Refining a minibinder against a Campylobacterales acyltransferase

The site on this Campylobacterales acyltransferase poses a mixed chemical problem. Its strands offer backbone groups for hydrogen bonding, while greasy side chains lie among charged and polar ones. A binder has to cover the greasy patches without cutting the polar groups off from water or a partner.

The target sequence, which may be one domain of the enzyme: MGEFSHIARNSWLSAFKNTKIEIGTHTRIASNVTMITSNTKSKQDFSKTMERSEGNIMIGDHCWIGVNVYIKEGVTIGNNCIVGANAVVTKNISDNSIVTGVNKIRKKFD

The starting binder, 68 residues long: DDDDKDLRVTADDDDTLQVTFWDKKNKKKKTKKVPFPAKGSKITIEVDDKGTAIVEFDGNPVPFSLVL

Co-folded model of the target and the binder:
């Protein structure tokens, strides 16, 4: 895997106005990963408004993001993390974490 | 409208990225292929507060960014 970041096929990174997606060094993004910095707010009457929530997505160094992972707007993933395949990441993830399923988080070294 | 004006990056194959952005002058989406950087790349994709699409590898802007 060398010493550089990689984004595998069918991964979709979308940044909206006044936002960014940042992927650190030596981080691997597997296939079919989705990162979108905007989403529709769920707490509203859709017959009247379609307000959006926006936020940067930041992934640190030396991470492995598994296939089919979704990362919600505004999420920061720290350094040296593993995100298991098919995870839906809706919360910030501290350094040295392993994420499985829907936001199951544990210390990588404990 | 605003959903079409995002900066989209997809991996085309093992060594290229497809970058799709809104060309404000021509009022349409434009897609370009960009090779992956060689090594150690931090990757940033950003749309600034003026709607300018920016892609950087290790802090080095890719020349397809447009100021509209």
């Amino acid at each position: 895997m060398g010493e550089f970041s990689h984004i595998a096929r069918n991964s979709w990174l979308s940044a909206f106005k006044n936002t960014k997606i940042e992927i650190g060094t030596h981080t691997r993004i597997a296939s079919n990963v989705t990162m979108i910095t905007s989403n529709t707010k769920s707490k509203q009457d859709f017959s009247k408004t379609m307000e959006r929530s926006e936020g940067n997505i930041m992934i640190g160094d030396h991470c492995w993001i598994g296939v089919n992972v979704y990362i919600k707007e505004g999420v920061t993933i720290g350094n040296n993390c593993i995100v298991g395949a098919n995870a839906v990441v809706t919360k910030n993830i501290s350094d040295n974490s392993i994420v499985t399923g829907v936001n199951k988080i544990r210390k990588k070294f404990d | 409208d605003d959903d079409d004006k995002d900066l989209r990056v997809t991996a085309d194959d093992d060594d290229t990225l497809q970058v799709t952005f809104w060309d404000k002058k021509n009022k349409k989406k434009k897609t370009k292929k960009v090779p992956f950087p060689a090594k150690g790349s931090k990757i940033t994709i950003e749309v600034d507060d003026k709607g300018t699409a920016i892609v950087e590898f290790d802090g080095n802007p890719v020349p397809f960014s447009l100021v509209l």

None of these binders has been made or assayed, so every structure and outcome is a prediction.

At the start, the binder's first strand pairs with the target's Leu13 and Ala15, and its fourth strand pairs with the target's stretch from Asn18 to Ile23. Each round makes swaps in the best design so far and is judged against it. Residue numbers refer to the binder unless assigned to the target.

The first round puts glycine in place of Asp6 and serine in place of Asp49, and is predicted to weaken binding. Asp6 hydrogen-bonds to target Ser14 and lies against target Phe16, whereas glycine has no side chain to do either. Position 49 stays peripheral, and Ile45 loses its packing on target Ala15 and Ile21. The swaps are dropped.

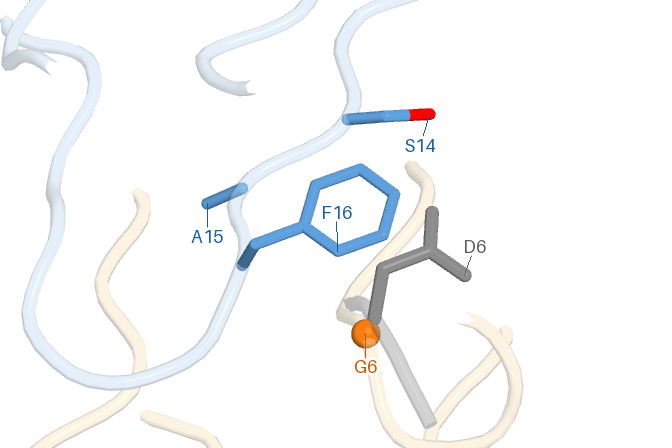
Glycine in place of Asp6 near target Ser14, Ala15 and Phe16, with old side chains in gray, new ones in orange and target residues in blue. These views use one predicted model apiece and draw its polar contacts as dashes; the text counts only contacts that most of the models share.

Lysine in place of Asp49, with serine in place of Gly51, is superior by the score. The contacts do not show why: both positions only graze the target around its Lys17, before and after, and Phe36 loses contact with target His6. Both swaps are carried forward.

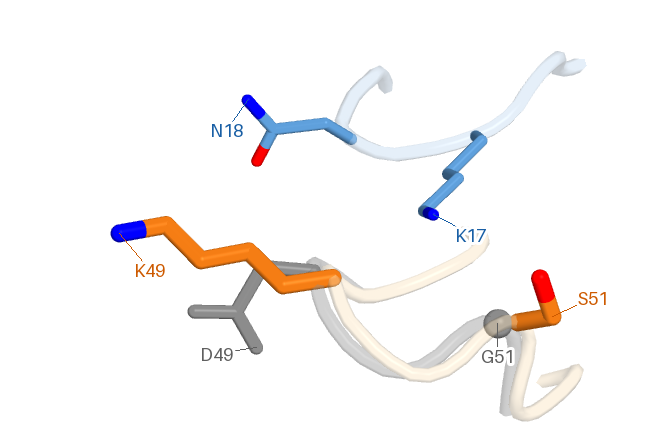
Lysine in place of Asp49 and serine in place of Gly51, near target Lys17 and Asn18.

Next come valine in place of Gly40 and valine in place of Ile45, a pair computed to be unfavorable. The backbone at position 40 trades hydrogen bonds with target His6 and His26 for one with target Ser5. Valine at 45 keeps the backbone pairing but, one carbon shorter, no longer packs on target Leu13, Ala15 and Ile21. Thr44 also loses its hydrogen bond to target Glu22. Either swap could be responsible, and neither is kept.

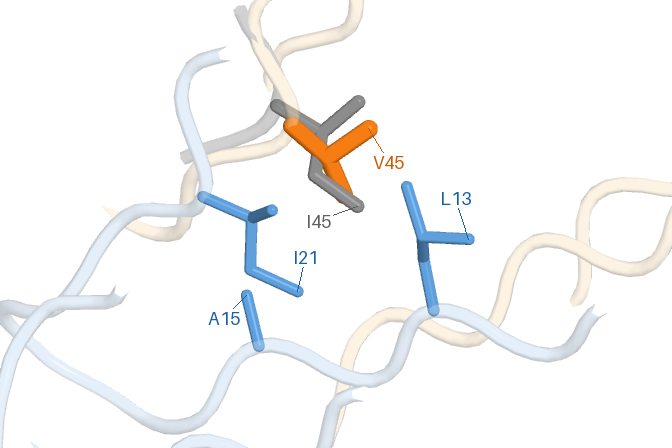
Valine in place of Ile45, with target Leu13, Ala15 and Ile21.

With alanine in place of Leu7, proline in place of Leu17 and glutamine in place of Lys49, the design is far inferior by the score and is discarded. No reliable complex emerges. Leu7 had paired with target Ala15, and Leu17 had rested on target Ile7. Proline lacks a backbone NH and may disrupt the binder's second strand, though this round cannot single it out.

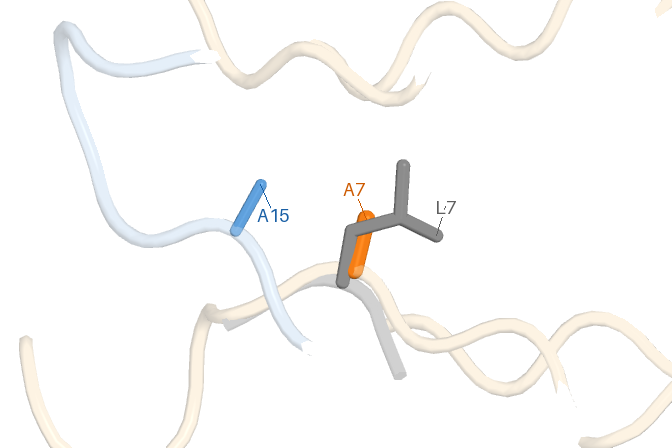
Alanine in place of Leu7, with target Ala15.

The fifth round combines valine in place of Gly40, arginine in place of Glu46 and glutamate in place of Lys49. It is predicted to strengthen binding. Val40 again bonds to the backbone of target Ser5, and again Ala11 gains backbone pairing with target Ser11. Arg46 lies along target Lys20 as glutamate did, while Glu49 turns a glancing contact into a backbone hydrogen bond with target Asn18. All three swaps stay, and the gain suggests that Val40 alone does not explain the third round's loss.

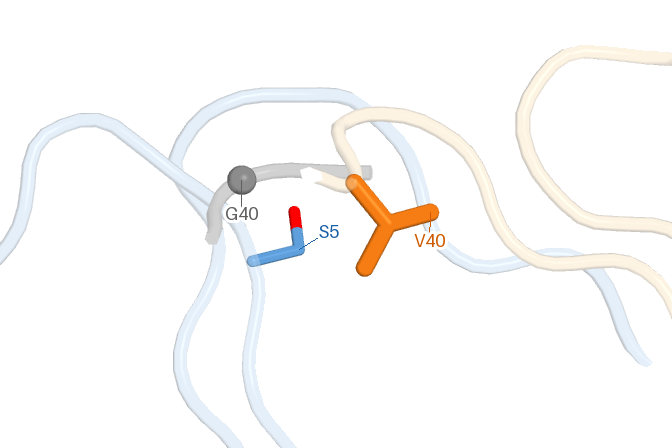
Valine in place of Gly40 near target Ser5, with the old binder laid onto the new pose.

Phenylalanine in place of Leu7, alanine in place of Val9 and tyrosine in place of Phe36 are together computed to be strongly unfavorable. Positions 7 and 9 keep their backbone pairing, but Tyr36 exchanges packing on target Ile7 for a hydrogen bond to that residue's backbone. Farther off, Thr44 loses its bond to target Glu22, and Ile45 loses some packing. Resizing these hydrophobic side chains may distort the binder, and the set is rejected.

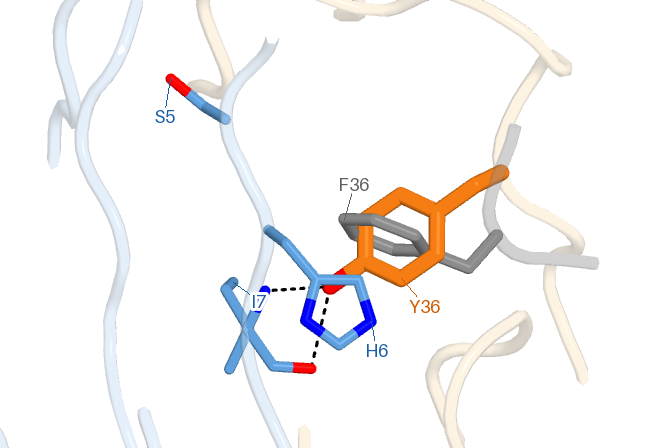
Tyrosine in place of Phe36, with target Ser5, His6 and Ile7.

Lysine in place of Ser41 and valine in place of Ile45 leave predicted binding about the same. Lys41 keeps serine's contacts and adds packing on target Phe4, while Val45 again gives up its hydrophobic contacts. The effects may cancel, or both may be small. The best design so far stands.

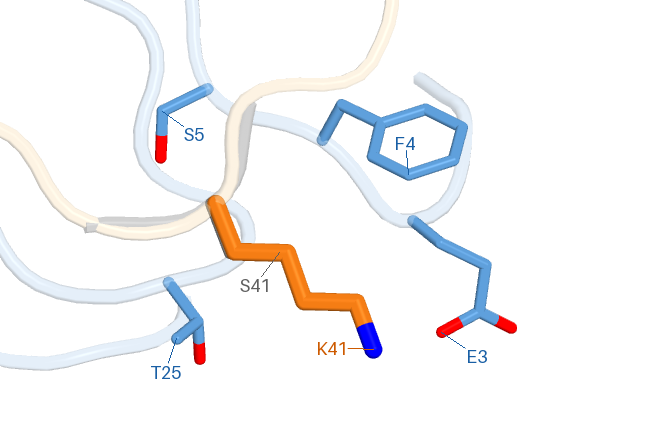
Lysine in place of Ser41, with target Glu3, Phe4, Ser5 and Thr25.

Glutamate in place of Asp6, along with lysine in place of Arg8, is computed to be favorable. By now Asp6 only packs on target Phe16, and the longer glutamate also reaches target Ser14 for a hydrogen bond. Lys8 covers target Trp12 as arginine did, and Lys5 gains backbone pairing with target Lys17. This extension of the paired strand plausibly helps, and both swaps are retained.

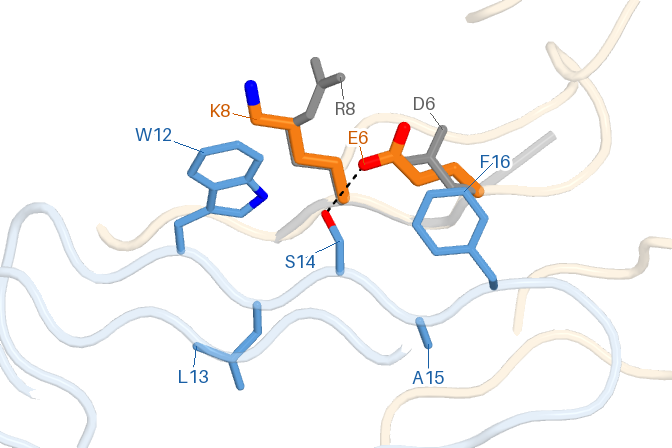
Glutamate in place of Asp6 and lysine in place of Arg8, along target Trp12 to Phe16.

The ninth round, glutamate in place of Asp12 and leucine in place of Lys24, is about even by the score. Both sit in loops at the margin: either acid at 12 just brushes target Arg9, and Leu24 gains only a faint touch on target Phe16. Neither is adopted.

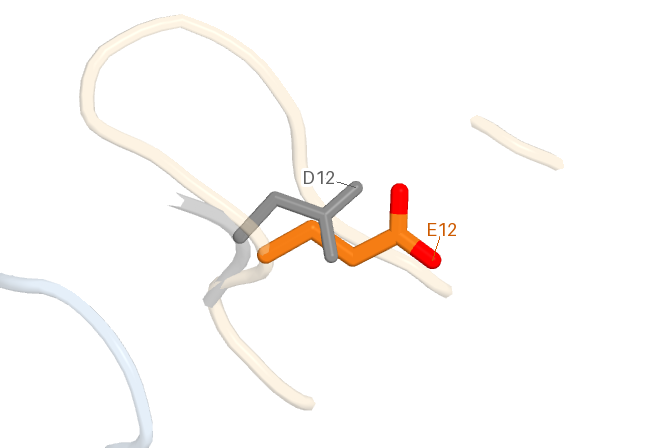
Glutamate in place of Asp12, with no target residue near enough to draw.

Methionine in place of Lys5, arginine in place of Thr10 and lysine in place of Ser41 bring no clear change in predicted binding. Lys41 adds a salt bridge to target Glu3 and packing on target Phe4. However, Met5 keeps only its backbone bond to target Lys17, and Arg10 largely abandons threonine's contact with target Trp12. Gains may offset losses, and nothing is carried forward.

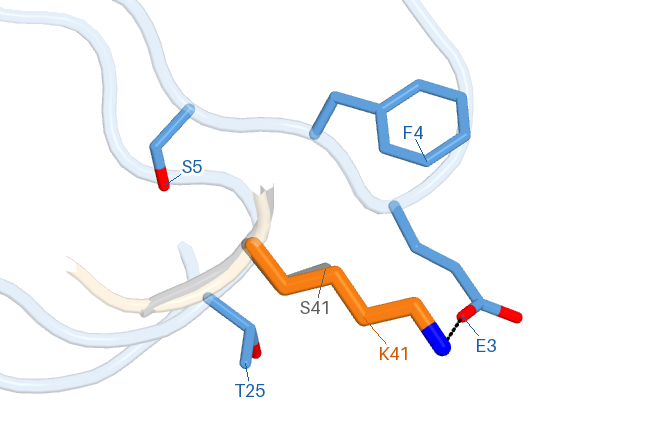
Lysine in place of Ser41, beside target Glu3, Phe4, Ser5 and Thr25.

Valine in place of Ile45, aspartate in place of Lys50 and leucine in place of Phe64 are computed to be roughly neutral and are set aside. Positions 50 and 64 have little or no contact with the target. Val45 once more keeps its backbone pairing and loses its packing, so that packing seems less essential than it looks.

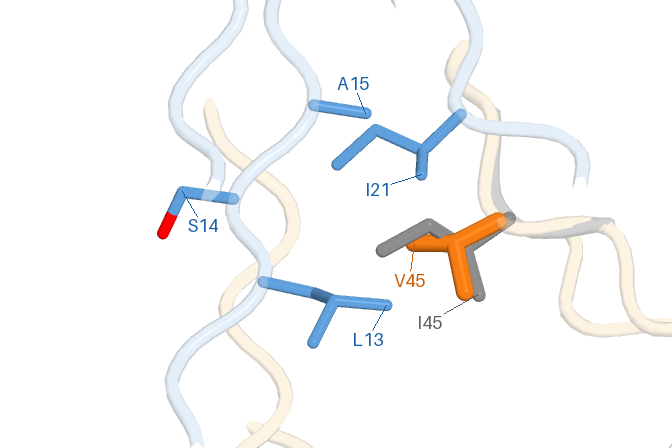
Valine in place of Ile45, with target Leu13, Ser14, Ala15 and Ile21.

Lysine in place of Ile43, with aspartate in place of Ser51, is predicted to weaken binding severely. The complex can no longer be modelled with confidence. Ser51 was peripheral, but Ile43 packed on target Ile7 and paired with target Ile23. Putting a charge in that greasy spot is the likelier cause, and both swaps are abandoned.

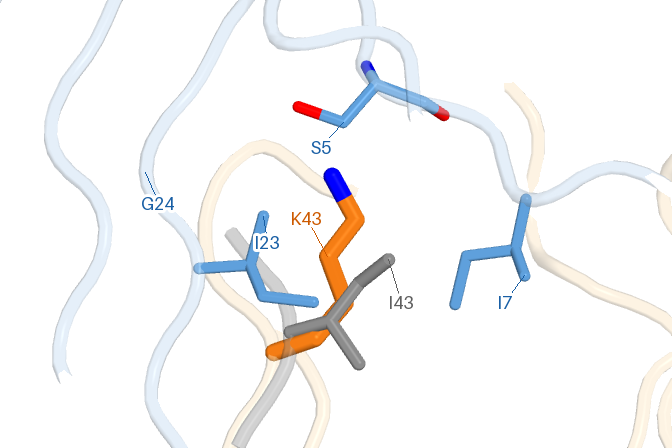
Lysine in place of Ile43, with target Ser5, Ile7, Ile23 and Gly24.

The design with histidine in place of Glu6 and arginine in place of Lys42 is inferior by the score and is not kept. His6 stays against target Phe16 but loses the bond to target Ser14, and Lys5 lets go of target Lys17. Arg42 still touches target Glu22 without forming lysine's salt bridge, so matching charge does not guarantee matching geometry.

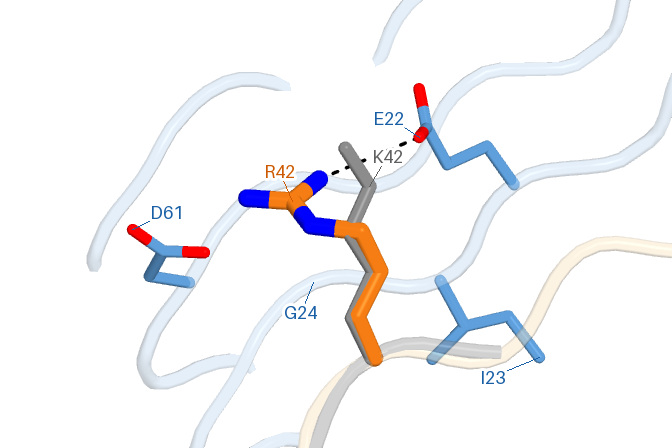
Arginine in place of Lys42, with target Glu22, Ile23, Gly24 and Asp61.

Arginine in place of Lys39 and glutamine in place of Asp48 are computed to be highly unfavorable, and are dropped. Position 39 still packs on target Phe4, and position 48 still skims target Lys17 and Asn18. The contacts leave this large loss unexplained.

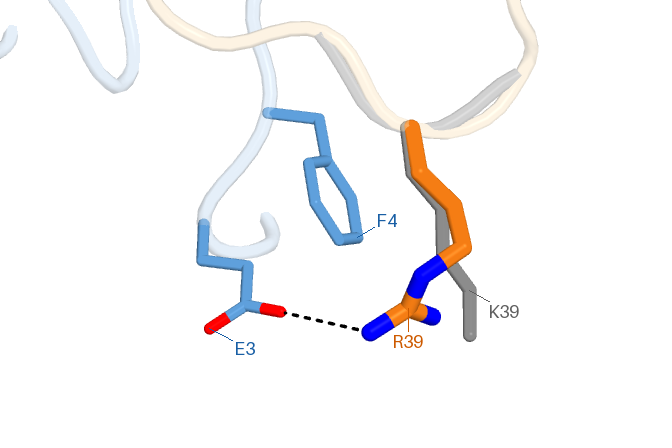
Arginine in place of Lys39, with target Glu3 and Phe4.

Threonine in place of Glu6 and tryptophan in place of Ile45 are predicted to weaken binding greatly. The short threonine loses the hydrogen bond to target Ser14 and the packing on target Phe16. Trp45 keeps isoleucine's contacts and adds a bond to the backbone of target Leu13, yet Thr10 comes away from target Trp12. The bulky ring may crowd the neighboring strand. Neither swap survives.

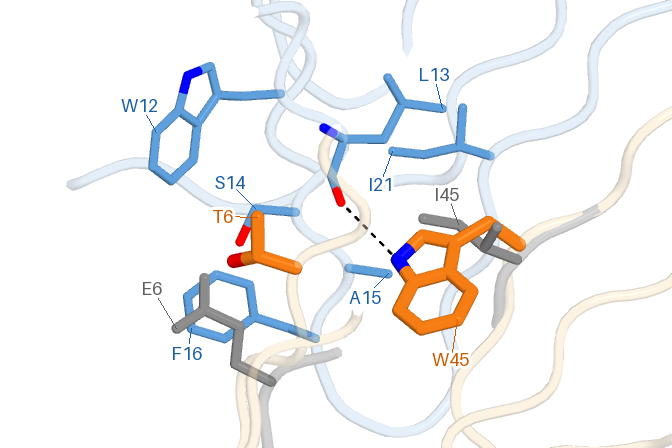
Tryptophan in place of Ile45 and threonine in place of Glu6, with target Trp12 to Phe16 and Ile21.

Lysine in place of Arg46, with aspartate in place of Glu49, makes little difference by the score. Lys46 still lies along target Lys20, and Asp49 keeps the backbone bond to target Asn18 while losing one to target Lys17. These conservative swaps appear tolerated but are not adopted.

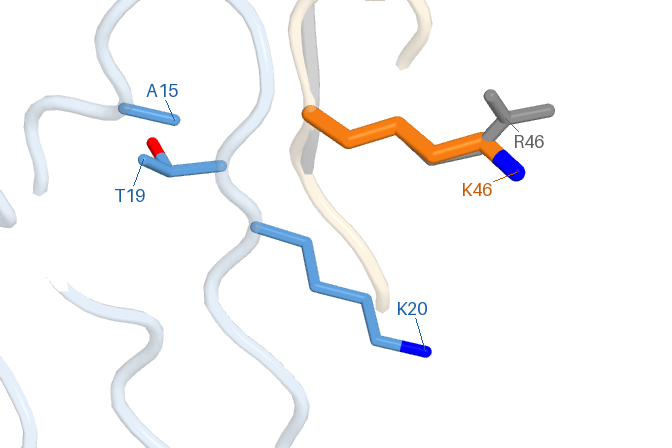
Lysine in place of Arg46, with target Ala15, Thr19 and Lys20.

The best design overall comes from the eighth round and carries Glu6, Lys8, Val40, Arg46, Glu49 and Ser51. It is far superior to the start by the score, and its interface is modelled with confidence.

Its sequence: DDDDKELKVTADDDDTLQVTFWDKKNKKKKTKKVPFPAKVSKITIRVDEKSTAIVEFDGNPVPFSLVL

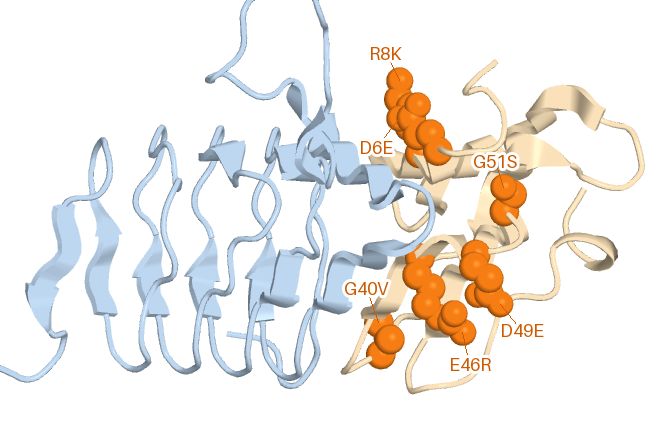
The final complex, with the target in pale blue, the binder in pale orange and side chains that differ from the start as orange spheres.

For this target, the predictions favor a binder that pairs backbone along two edges. Positions 5, 7, 9 and 11 follow the target from Lys17 back to Asn10, while positions 43, 45 and 47 follow it from Ile23 to Asn18, with Val40 and Glu49 adding bonds at either end. They favor hydrophobic side chains at 36 and 43 against target Ile7, and a modest branched one at 45, where isoleucine packs more fully but valine can be tolerated. Around these, they favor glutamate at 6 for target Ser14 and Phe16, lysine at 8 and threonine at 10 over target Trp12, and lysine at 42 for target Glu22.

The swaps to avoid, though each was tried only alongside others, are a charge at 43, a bulky ring at 45, proline at 17, resized side chains at 7, 9 and 36, and residues at 6 that miss target Ser14. Even the mild-looking pair of arginine at 39 and glutamine at 48 is strongly disfavored by the predictions.